# Designing a minibinder against phosphoribosyl-ATP pyrophosphatase

How does a protein grip a surface that water already serves so well? Our site, on phosphoribosyl-ATP pyrophosphatase from Actinomycetota, is a set of helices crowded with carboxylates and interspersed with basic, aromatic and aliphatic side chains. Our 90-residue minibinder must compensate for the water it strips from each charged group.

The target sequence: MPVHDTLVELEATIVARKGASPEDSYSARLLNNTELLQRKIVEEAHELTLELARPAIAKDRTAEECADLLYHMMVGLVTADVAFADVLQVLEGRR

The starting binder: SNLSDEEVRRELKRLAEENRHLPIDEFARVMRDFVRSIGLSESVANLVSEKIYDKYNIKKTYLPGEEAMREFVKYIPKRILNIIRYYRNQ

Predicted structure:
């Protein structure tokens, strides 16, 4: 399963939403409201930490919160015009 | 009138499944009405409604409409329960 292809496809989906109306697209809403985006990134990160703090991990729920965080982070990269590939290059250089 | 957390969890799951075909605004209204019926404030009910909309719209980004709703219905009751439990302990 091409996992990083899924993130590349997500990036493309978000880029395609740049021209969409904020009323019709959540991605467009976030792309056009930096304060909202920043609050949602922090909110999703906090929700993930709550799942990670549980005595018994609910794996499906933890993956769900992590996916929500990754989504919002990707919107942030697109807003900043930072390619996902650049992030991967940073991580690759740290191996 | 004073449902246990487990009874609330079961009712949230039932309501989510029963109403999965409604437009999202109507779905949210059902859930906020339930929150009010168990004694929580209008502001808590509005918070629940906002969380429903946010989580549904995230799912719609990734998934076709029917699949988005199916996945959303699976997880949203637990999220609402967390809000209810938090505010019951205030």
């Amino acid at each position: 399963m091409p996992v990083h292809d899924t993130l590349v496809e997500l990036e493309a989906t978000i880029v395609a939403r740049k021209g969409a109306s904020p009323e019709d697209s959540y991605s467009a809403r976030l792309l056009n409201n930096t304060e909202l985006l920043q609050r949602k990134i922090v909110e999703e990160a906090h929700e993930l930490t709550l799942e990670l703090a549980r005595p018994a991990i609910a794996k499906d729920r933890t993956a769900e919160e992590c996916a929500d965080l990754l989504y919002h982070m990707m919107v942030g990269l697109v807003t900043a015009d930072v390619a996902f590939a650049d992030v991967l290059q940073v991580l690759e250089g740290r191996r | 009138s004073n449902l246990s957390d487990e009874e609330v969890r079961r009712e949230l799951k039932r309501l989510a499944e029963e109403n999965r075909h409604l437009p999202i605004d109507e779905f949210a209204r059902v859930m906020r009405d339930f929150v009010r019926s168990i004694g929580l404030s209008e502001s808590v009910a509005n918070l629940v409604s906002e969380k429903i909309y946010d989580k549904y719209n995230i799912k719609k980004t990734y998934l076709p409409g029917e699949e988005a709703m199916r996945e959303f219905v699976k997880y949203i009751p637990k999220r609402i329960l967390n809000i209810i439990r938090y505010y019951r302990n205030q």

Every structure and change in binding here is a computational prediction, unconfirmed by measurement. Each variant is built on, and compared with, the best design so far, called the reference. Substitutions are always in the binder.

## 1. T61K

The starting design cannot be placed reliably on the target, so Thr61, in binder helix 3, has no assignable partners. Is T61K a good idea or a bad one? A bad one: predicted binding drops. The placement stays uncertain, leaving no contacts to explain why.

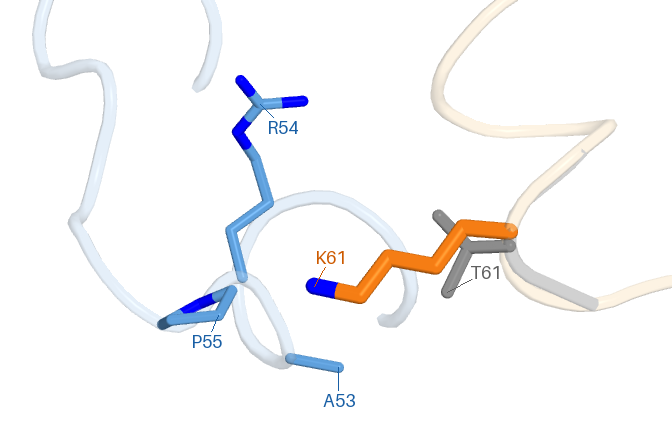
T61K near target Ala53, Arg54 and Pro55, with the old binder overlaid on the new pose (old side chain gray, new orange, target residues blue). Each close-up shows one of several predicted models, with close polar atoms joined by dashes; some don't hold up in repeat predictions, and the text doesn't count them.

## 2. K51R + T61Q

Binder Lys51 shares helix 3 with Thr61, and its partners are equally unknown. In what direction, if any, does K51R + T61Q move binding? Downward, the prediction says. Again no dependable arrangement emerges, and we keep the starting design.

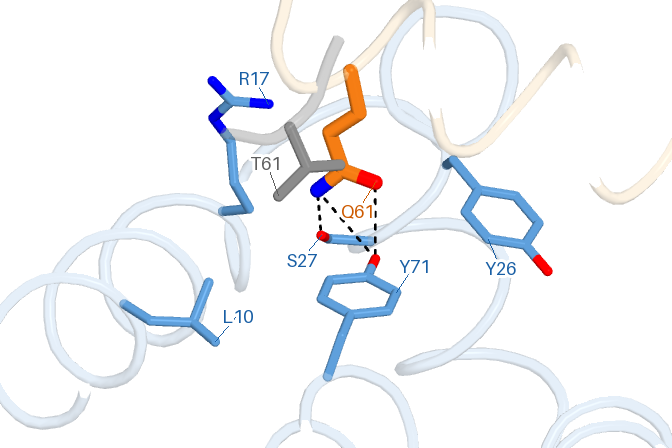
T61Q with target Leu10, Arg17, Tyr26, Ser27 and Tyr71.

## 3. K78P

Binder Lys78, in helix 4, also has no contacts we can trust. Is the K78P variant a stronger binder than the reference? Yes, it is predicted to be far stronger, and it becomes our reference.

The complex is now well defined, with Pro78 resting against target Arg61. Removing a positive charge near that arginine may help, as may proline's restriction of the backbone.

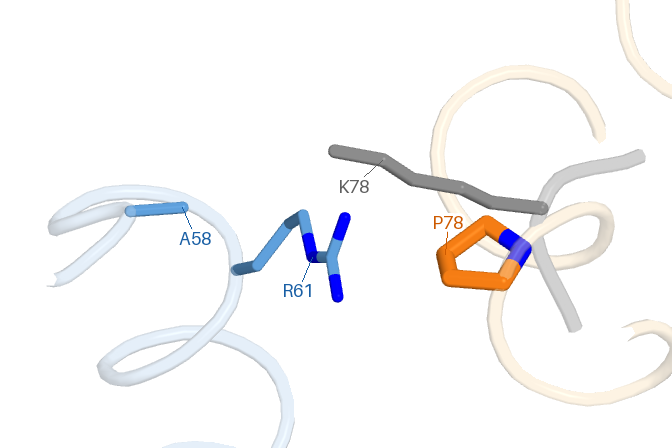
K78P with target Ala58 and Arg61.

## 4. Y75R

Tyr75, in binder helix 4, lies against target Asp60, Arg61 and Glu64. With two acids nearby, is Y75R a good idea? No, predicted affinity falls sharply.

Arg75 keeps only target Glu64, which loses its contact with binder Lys59 and its salt bridge to binder Arg79. A broad ring probably covers this patch of mixed charge better than a flexible cation does.

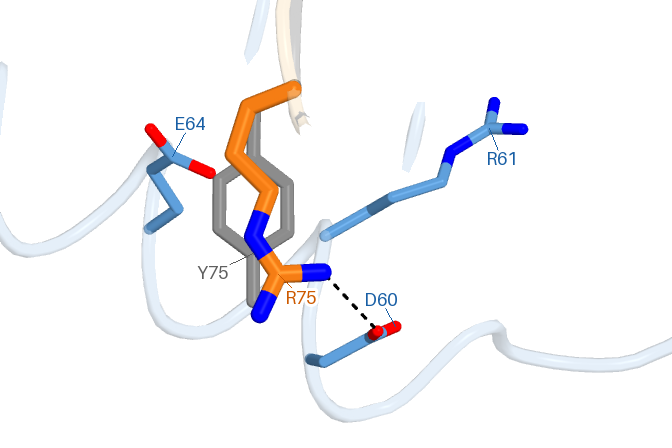
Y75R with target Asp60, Arg61 and Glu64.

## 5. R79I

Arg79, in binder helix 4, forms salt bridges with target Glu51, Glu64 and Glu65. It also hydrogen-bonds to the backbone of target Arg61, despite their like charges. Which way does R79I move binding? Steeply downward, in the model.

Ile79 only grazes target Glu65. A short hydrocarbon presumably cannot replace that network of charge pairs.

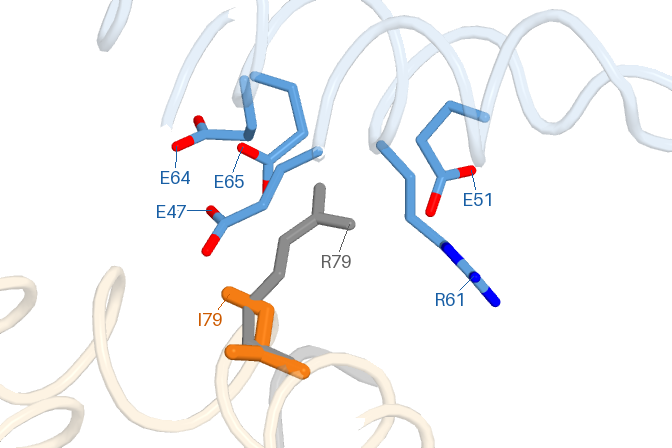
R79I with target Glu51, Arg61, Glu64 and Glu65.

## 6. I58E + R79A

Ile58, in binder helix 3, nestles among target Tyr26, Asp68, Tyr71 and His72, while binder Arg79 holds its glutamates. Does I58E + R79A make a stronger binder? No, it is predicted to be far weaker, with no reliable placement.

An acid beside target Asp68 and the loss of arginine's salt bridges could both hurt, but we cannot separate their effects.

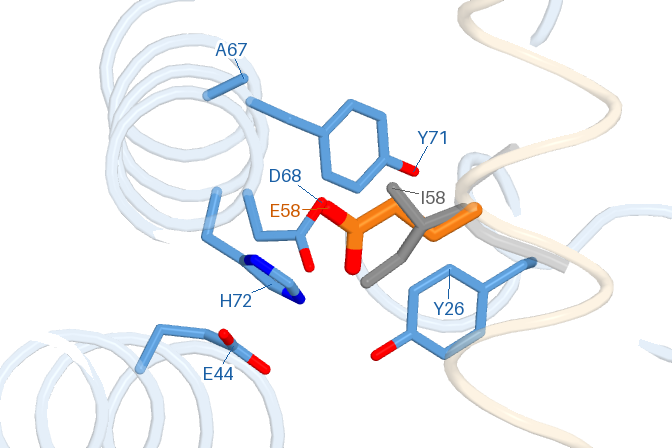
I58E overlaid on the earlier design's pose, with target Tyr26, Asp68, Tyr71 and His72.

## 7. T61V

In the current reference, binder Thr61 leans on target Tyr71. T61V merely trades a hydroxyl for a methyl: good idea or bad? Bad, with a large predicted loss.

The binder no longer settles into a clear position. The hydroxyl may matter, though the contacts do not show how.

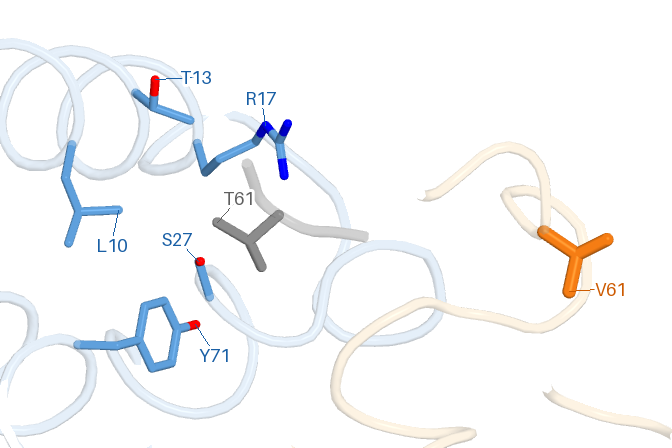
T61V overlaid on the earlier design's pose, with target Leu10, Arg17 and Tyr71.

## 8. D54L

Asp54, in binder helix 3, touches target Tyr26 and forms a salt bridge with target Lys40. Where does D54L take binding? Far downward, by prediction, and the docking becomes uncertain.

Leucine cannot pair with lysine, which suggests that an acid is useful here even though the wider surface is negative.

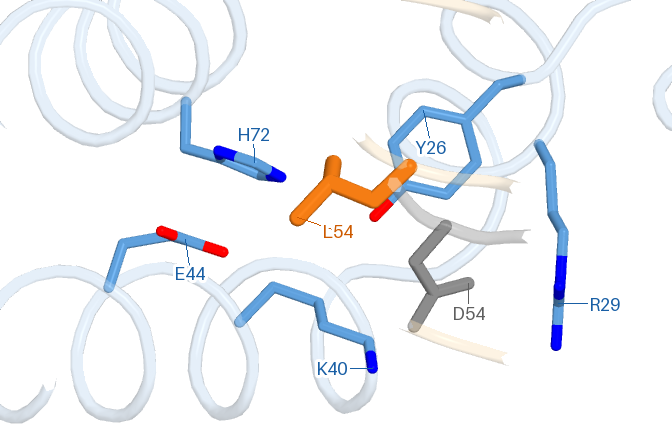
D54L with target Tyr26, Arg29 and Lys40.

## 9. N57D + Y62R

On binder helix 3, Asn57 meets target Tyr26, and Tyr62 just brushes target Leu10 and Asp68. Is N57D + Y62R stronger than the reference? No, its computed binding is much weaker.

Asp57 still meets the tyrosine, but Arg62 finds no lasting partner, and binder Arg79 loses its bridge to target Glu64. Either new charge could be responsible.

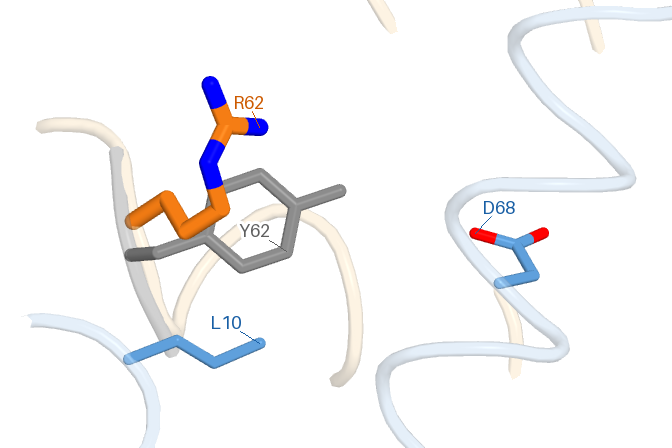
Y62R with target Leu10 and Asp68.

## 10. Y62M

Consider binder Tyr62 alone, with its slight hold on target Leu10 and Asp68. Is Y62M a good idea? It is: predicted affinity rises, and Y62M joins K78P in the reference.

Met62 fits against target Glu9 and Leu10. Binder Lys59 gains a salt bridge to target Asp68, and binder Thr61 a backbone hydrogen bond to target Arg17. The flexible methionine may fit where the ring could not, letting its neighbours settle.

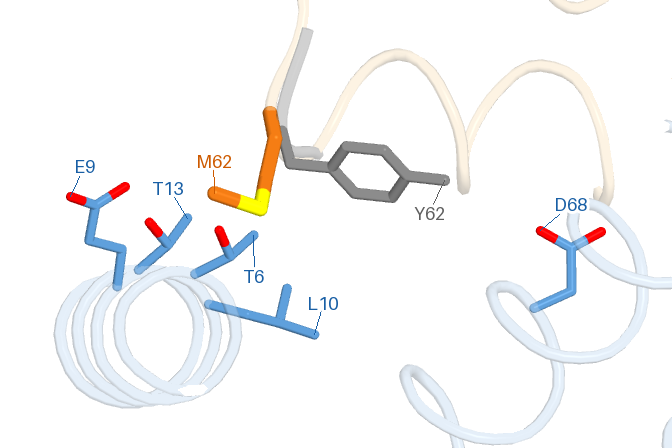
Y62M with target Thr6, Glu9, Leu10, Thr13 and Asp68.

## 11. T61V

Binder Thr61 now has that backbone bond to target Arg17 as well as its contact with target Tyr71. In what direction does T61V move binding in this setting? Sharply downward again, the model says.

No trustworthy arrangement remains, so Met62 is apparently not enough to accommodate the valine.

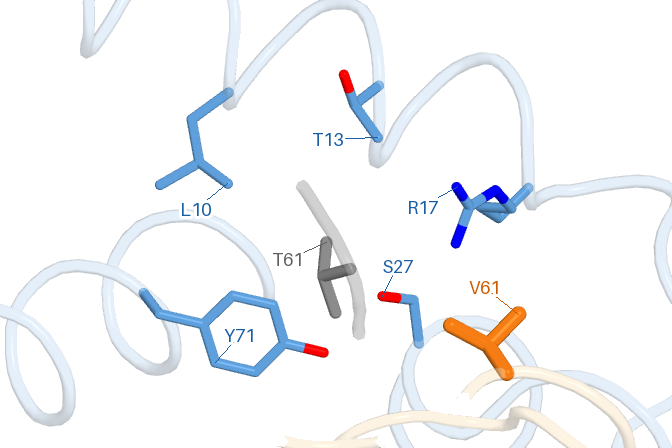
T61V overlaid on the earlier design's pose, with target Thr13, Arg17 and Tyr71.

## 12. E50R + Y75H

Glu50, in binder helix 3, skims target Lys40, while binder Tyr75 covers target Asp60, Arg61 and Glu64. Does E50R + Y75H bind more strongly? No, far more weakly, as computed.

Neither new residue holds a steady contact, and the bonds recently gained by binder Lys59 and Thr61 disappear. Losing the tyrosine is a plausible cause, given Y75R, but E50R may contribute.

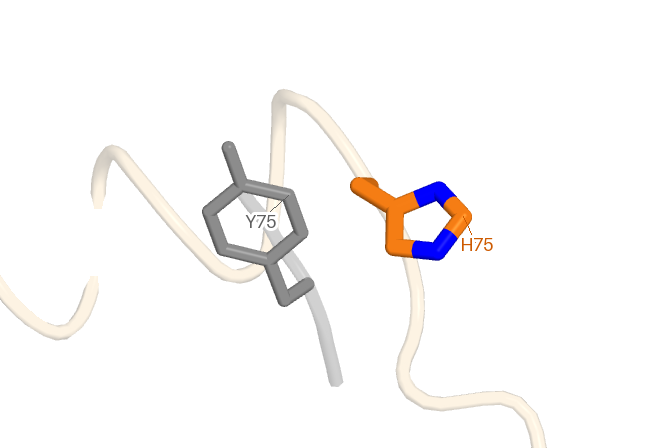
Y75H, with the old binder overlaid on the new pose and no target residue near enough to draw.

## 13. R79H

Binder Arg79 still bridges target Glu51, Glu64 and Glu65. Is a polar replacement, R79H, a good idea? No, predicted binding drops.

His79 hydrogen-bonds to target Glu65, but the salt bridges are gone, as is the one between binder Lys59 and target Asp68. Histidine, shorter and mostly neutral, probably does only part of arginine's job.

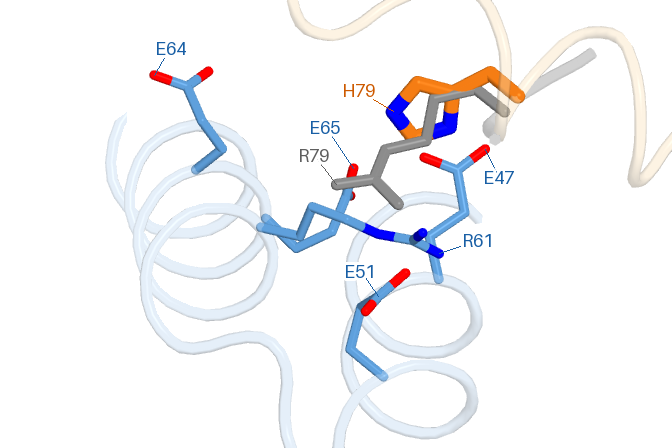
R79H with target Glu51, Arg61, Glu64 and Glu65.

## 14. K51E + M62L

Binder Lys51 pairs with target Glu43 and Glu47, and binder Met62 sits against target Glu9 and Leu10. Which way does K51E + M62L send binding? A long way down in the prediction, with no clear docking.

Reversing a charge beside two glutamates should cause repulsion, although the leucine's share of the loss is unknown.

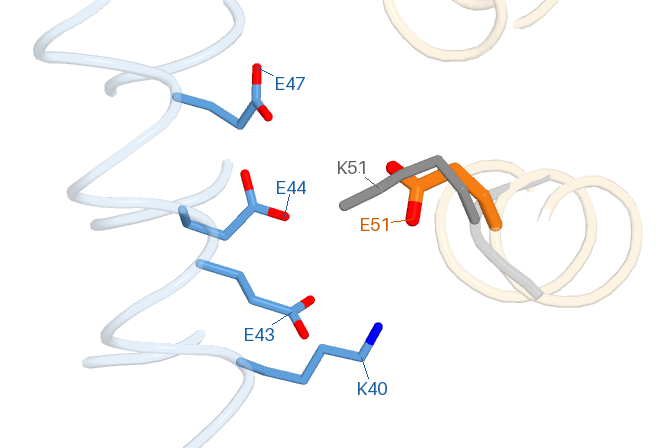
K51E with target Lys40, Glu43, Glu44 and Glu47.

## 15. R79M

Methionine has much of the length with which binder Arg79 reaches its three target glutamates. Is R79M stronger than the reference? No, it is predicted to be much weaker.

Met79 makes no lasting contact, and binder Lys59 loses its bridge to target Asp68. Together with isoleucine and histidine, this suggests that the position needs positive charge as well as reach.

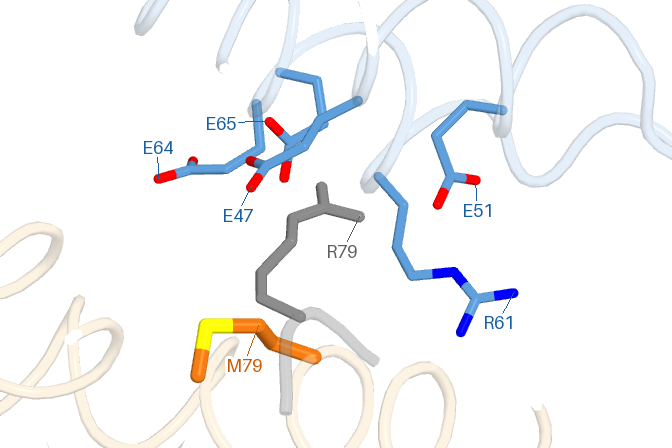
R79M with target Glu51, Arg61, Glu64 and Glu65.

## 16. K55L

Lys55, in binder helix 3, forms salt bridges with target Glu44, Glu47, Glu65 and Asp68. K55L: good idea or bad? Bad, since modelled binding plunges.

The binder's position becomes uncertain, likely because leucine leaves a cluster of carboxylates without its countercharge.

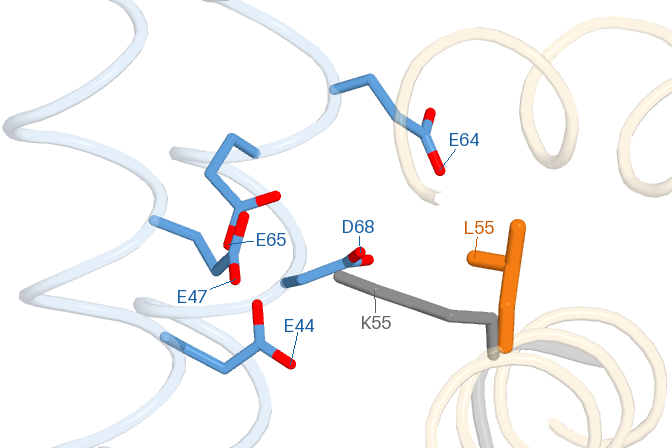
K55L with target Glu44, Glu47, Glu65 and Asp68.

## 17. T61V + E71R

Binder Thr61 contacts target Arg17 and Tyr71, whereas the binder's Glu71, in helix 4, has no steady partner. In what direction does T61V + E71R move binding? Upward, by prediction, and both substitutions enter the reference.

Val61 keeps target Tyr71 but loses the backbone bond to target Arg17. Binder Arg71 forms a salt bridge with target Glu64, which binder Arg79 releases, and binder Tyr75 gains a hydrogen bond to target Asp60.

T61V alone fares badly on the same reference, so E71R makes the difference, probably by replacing an acid with a cation near a target carboxylate. Whether valine helps once that arginine is present remains untested.

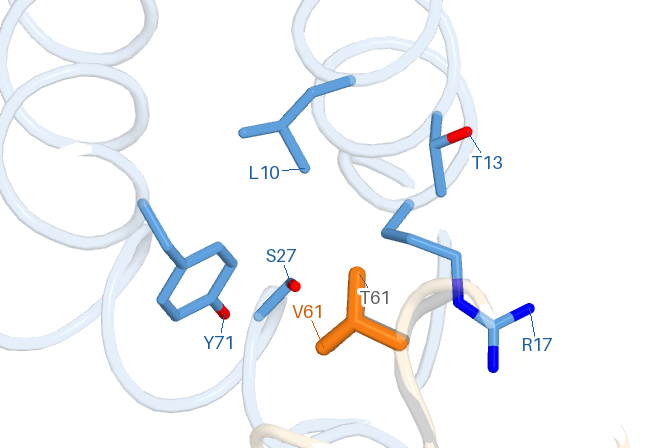
T61V with target Leu10, Thr13, Arg17, Ser27 and Tyr71.

## 18. I58W

Binder Ile58 lies among target Tyr26, Asp68, Tyr71 and His72. Does the larger side chain of I58W give a stronger binder? No, predicted binding is far weaker.

Trp58 reaches target Ala67 and hydrogen-bonds to target Asp68, but loses His72 there. Binder Lys59 and Arg71 also stop packing against target Glu64, so the bulky ring may disturb the surrounding fit.

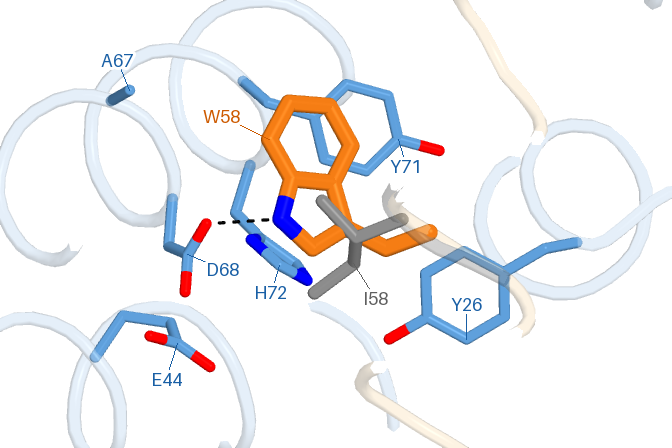
I58W with target Tyr26, Ala67, Asp68, Tyr71 and His72.

## 19. N57W

Binder Asn57 rests on target Tyr26. Is N57W, which puts a ring beside a ring, a good idea? No, computed affinity falls.

Trp57 finds no additional partner, binder Arg71 loses its packing against target Glu64, and binder Arg9 comes near the like-charged target Arg54. The extra bulk may shift the binder unfavorably.

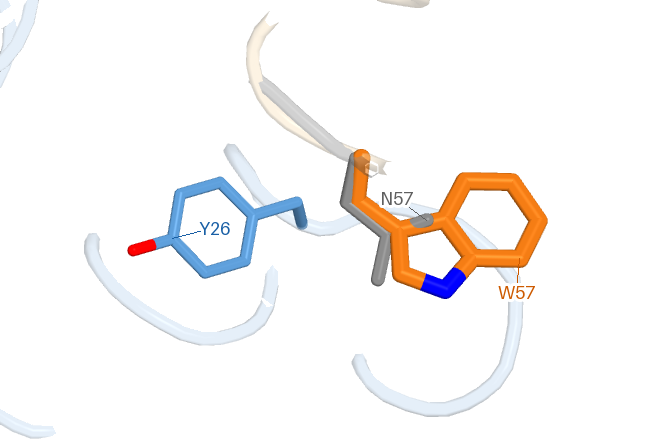
N57W with target Tyr26.

## What does this target want from a binder?

The best design is variant 17, which carries T61V + Y62M + E71R + K78P. It is predicted to bind far better than the start, through a confidently modelled interface.

Its sequence: SNLSDEEVRRELKRLAEENRHLPIDEFARVMRDFVRSIGLSESVANLVSEKIYDKYNIKKVMLPGEEAMRRFVKYIPPRILNIIRYYRNQ

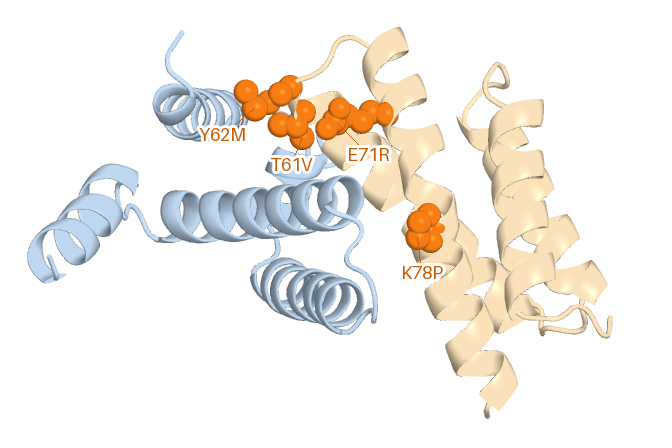
The final complex, with the target pale blue, the binder pale orange and side chains that differ from the start as orange spheres.

The predictions favor long, positive side chains on binder helices 3 and 4, each facing particular acids. Binder Lys51 meets target Glu43 and Glu47, binder Lys55 sits within a carboxylate cluster, and binder Lys59 bridges target Glu64 and Asp68. Binder Arg71 and Arg79 together cover target Glu51, Glu64 and Glu65. Where the target turns positive, the preference changes: binder Asp54 pairs with target Arg29 and Lys40, and proline at binder position 78 outperforms lysine beside target Arg61.

Between the charges, the predictions favor a close fit. The binder offers a compact Ile58 among the target's rings, a flexible Met62 against target Leu10, and an aromatic Tyr75 across target Asp60, Arg61 and Glu64.

They argue against trading salt bridges for nonpolar side chains at binder positions 54, 55 and 79, and against tryptophan at 57 or 58. Nor do they reward positive charge everywhere, as T61K and Y75R show. Binder position 61 calls for attention to context, since valine there is predicted to do well only in the company of E71R.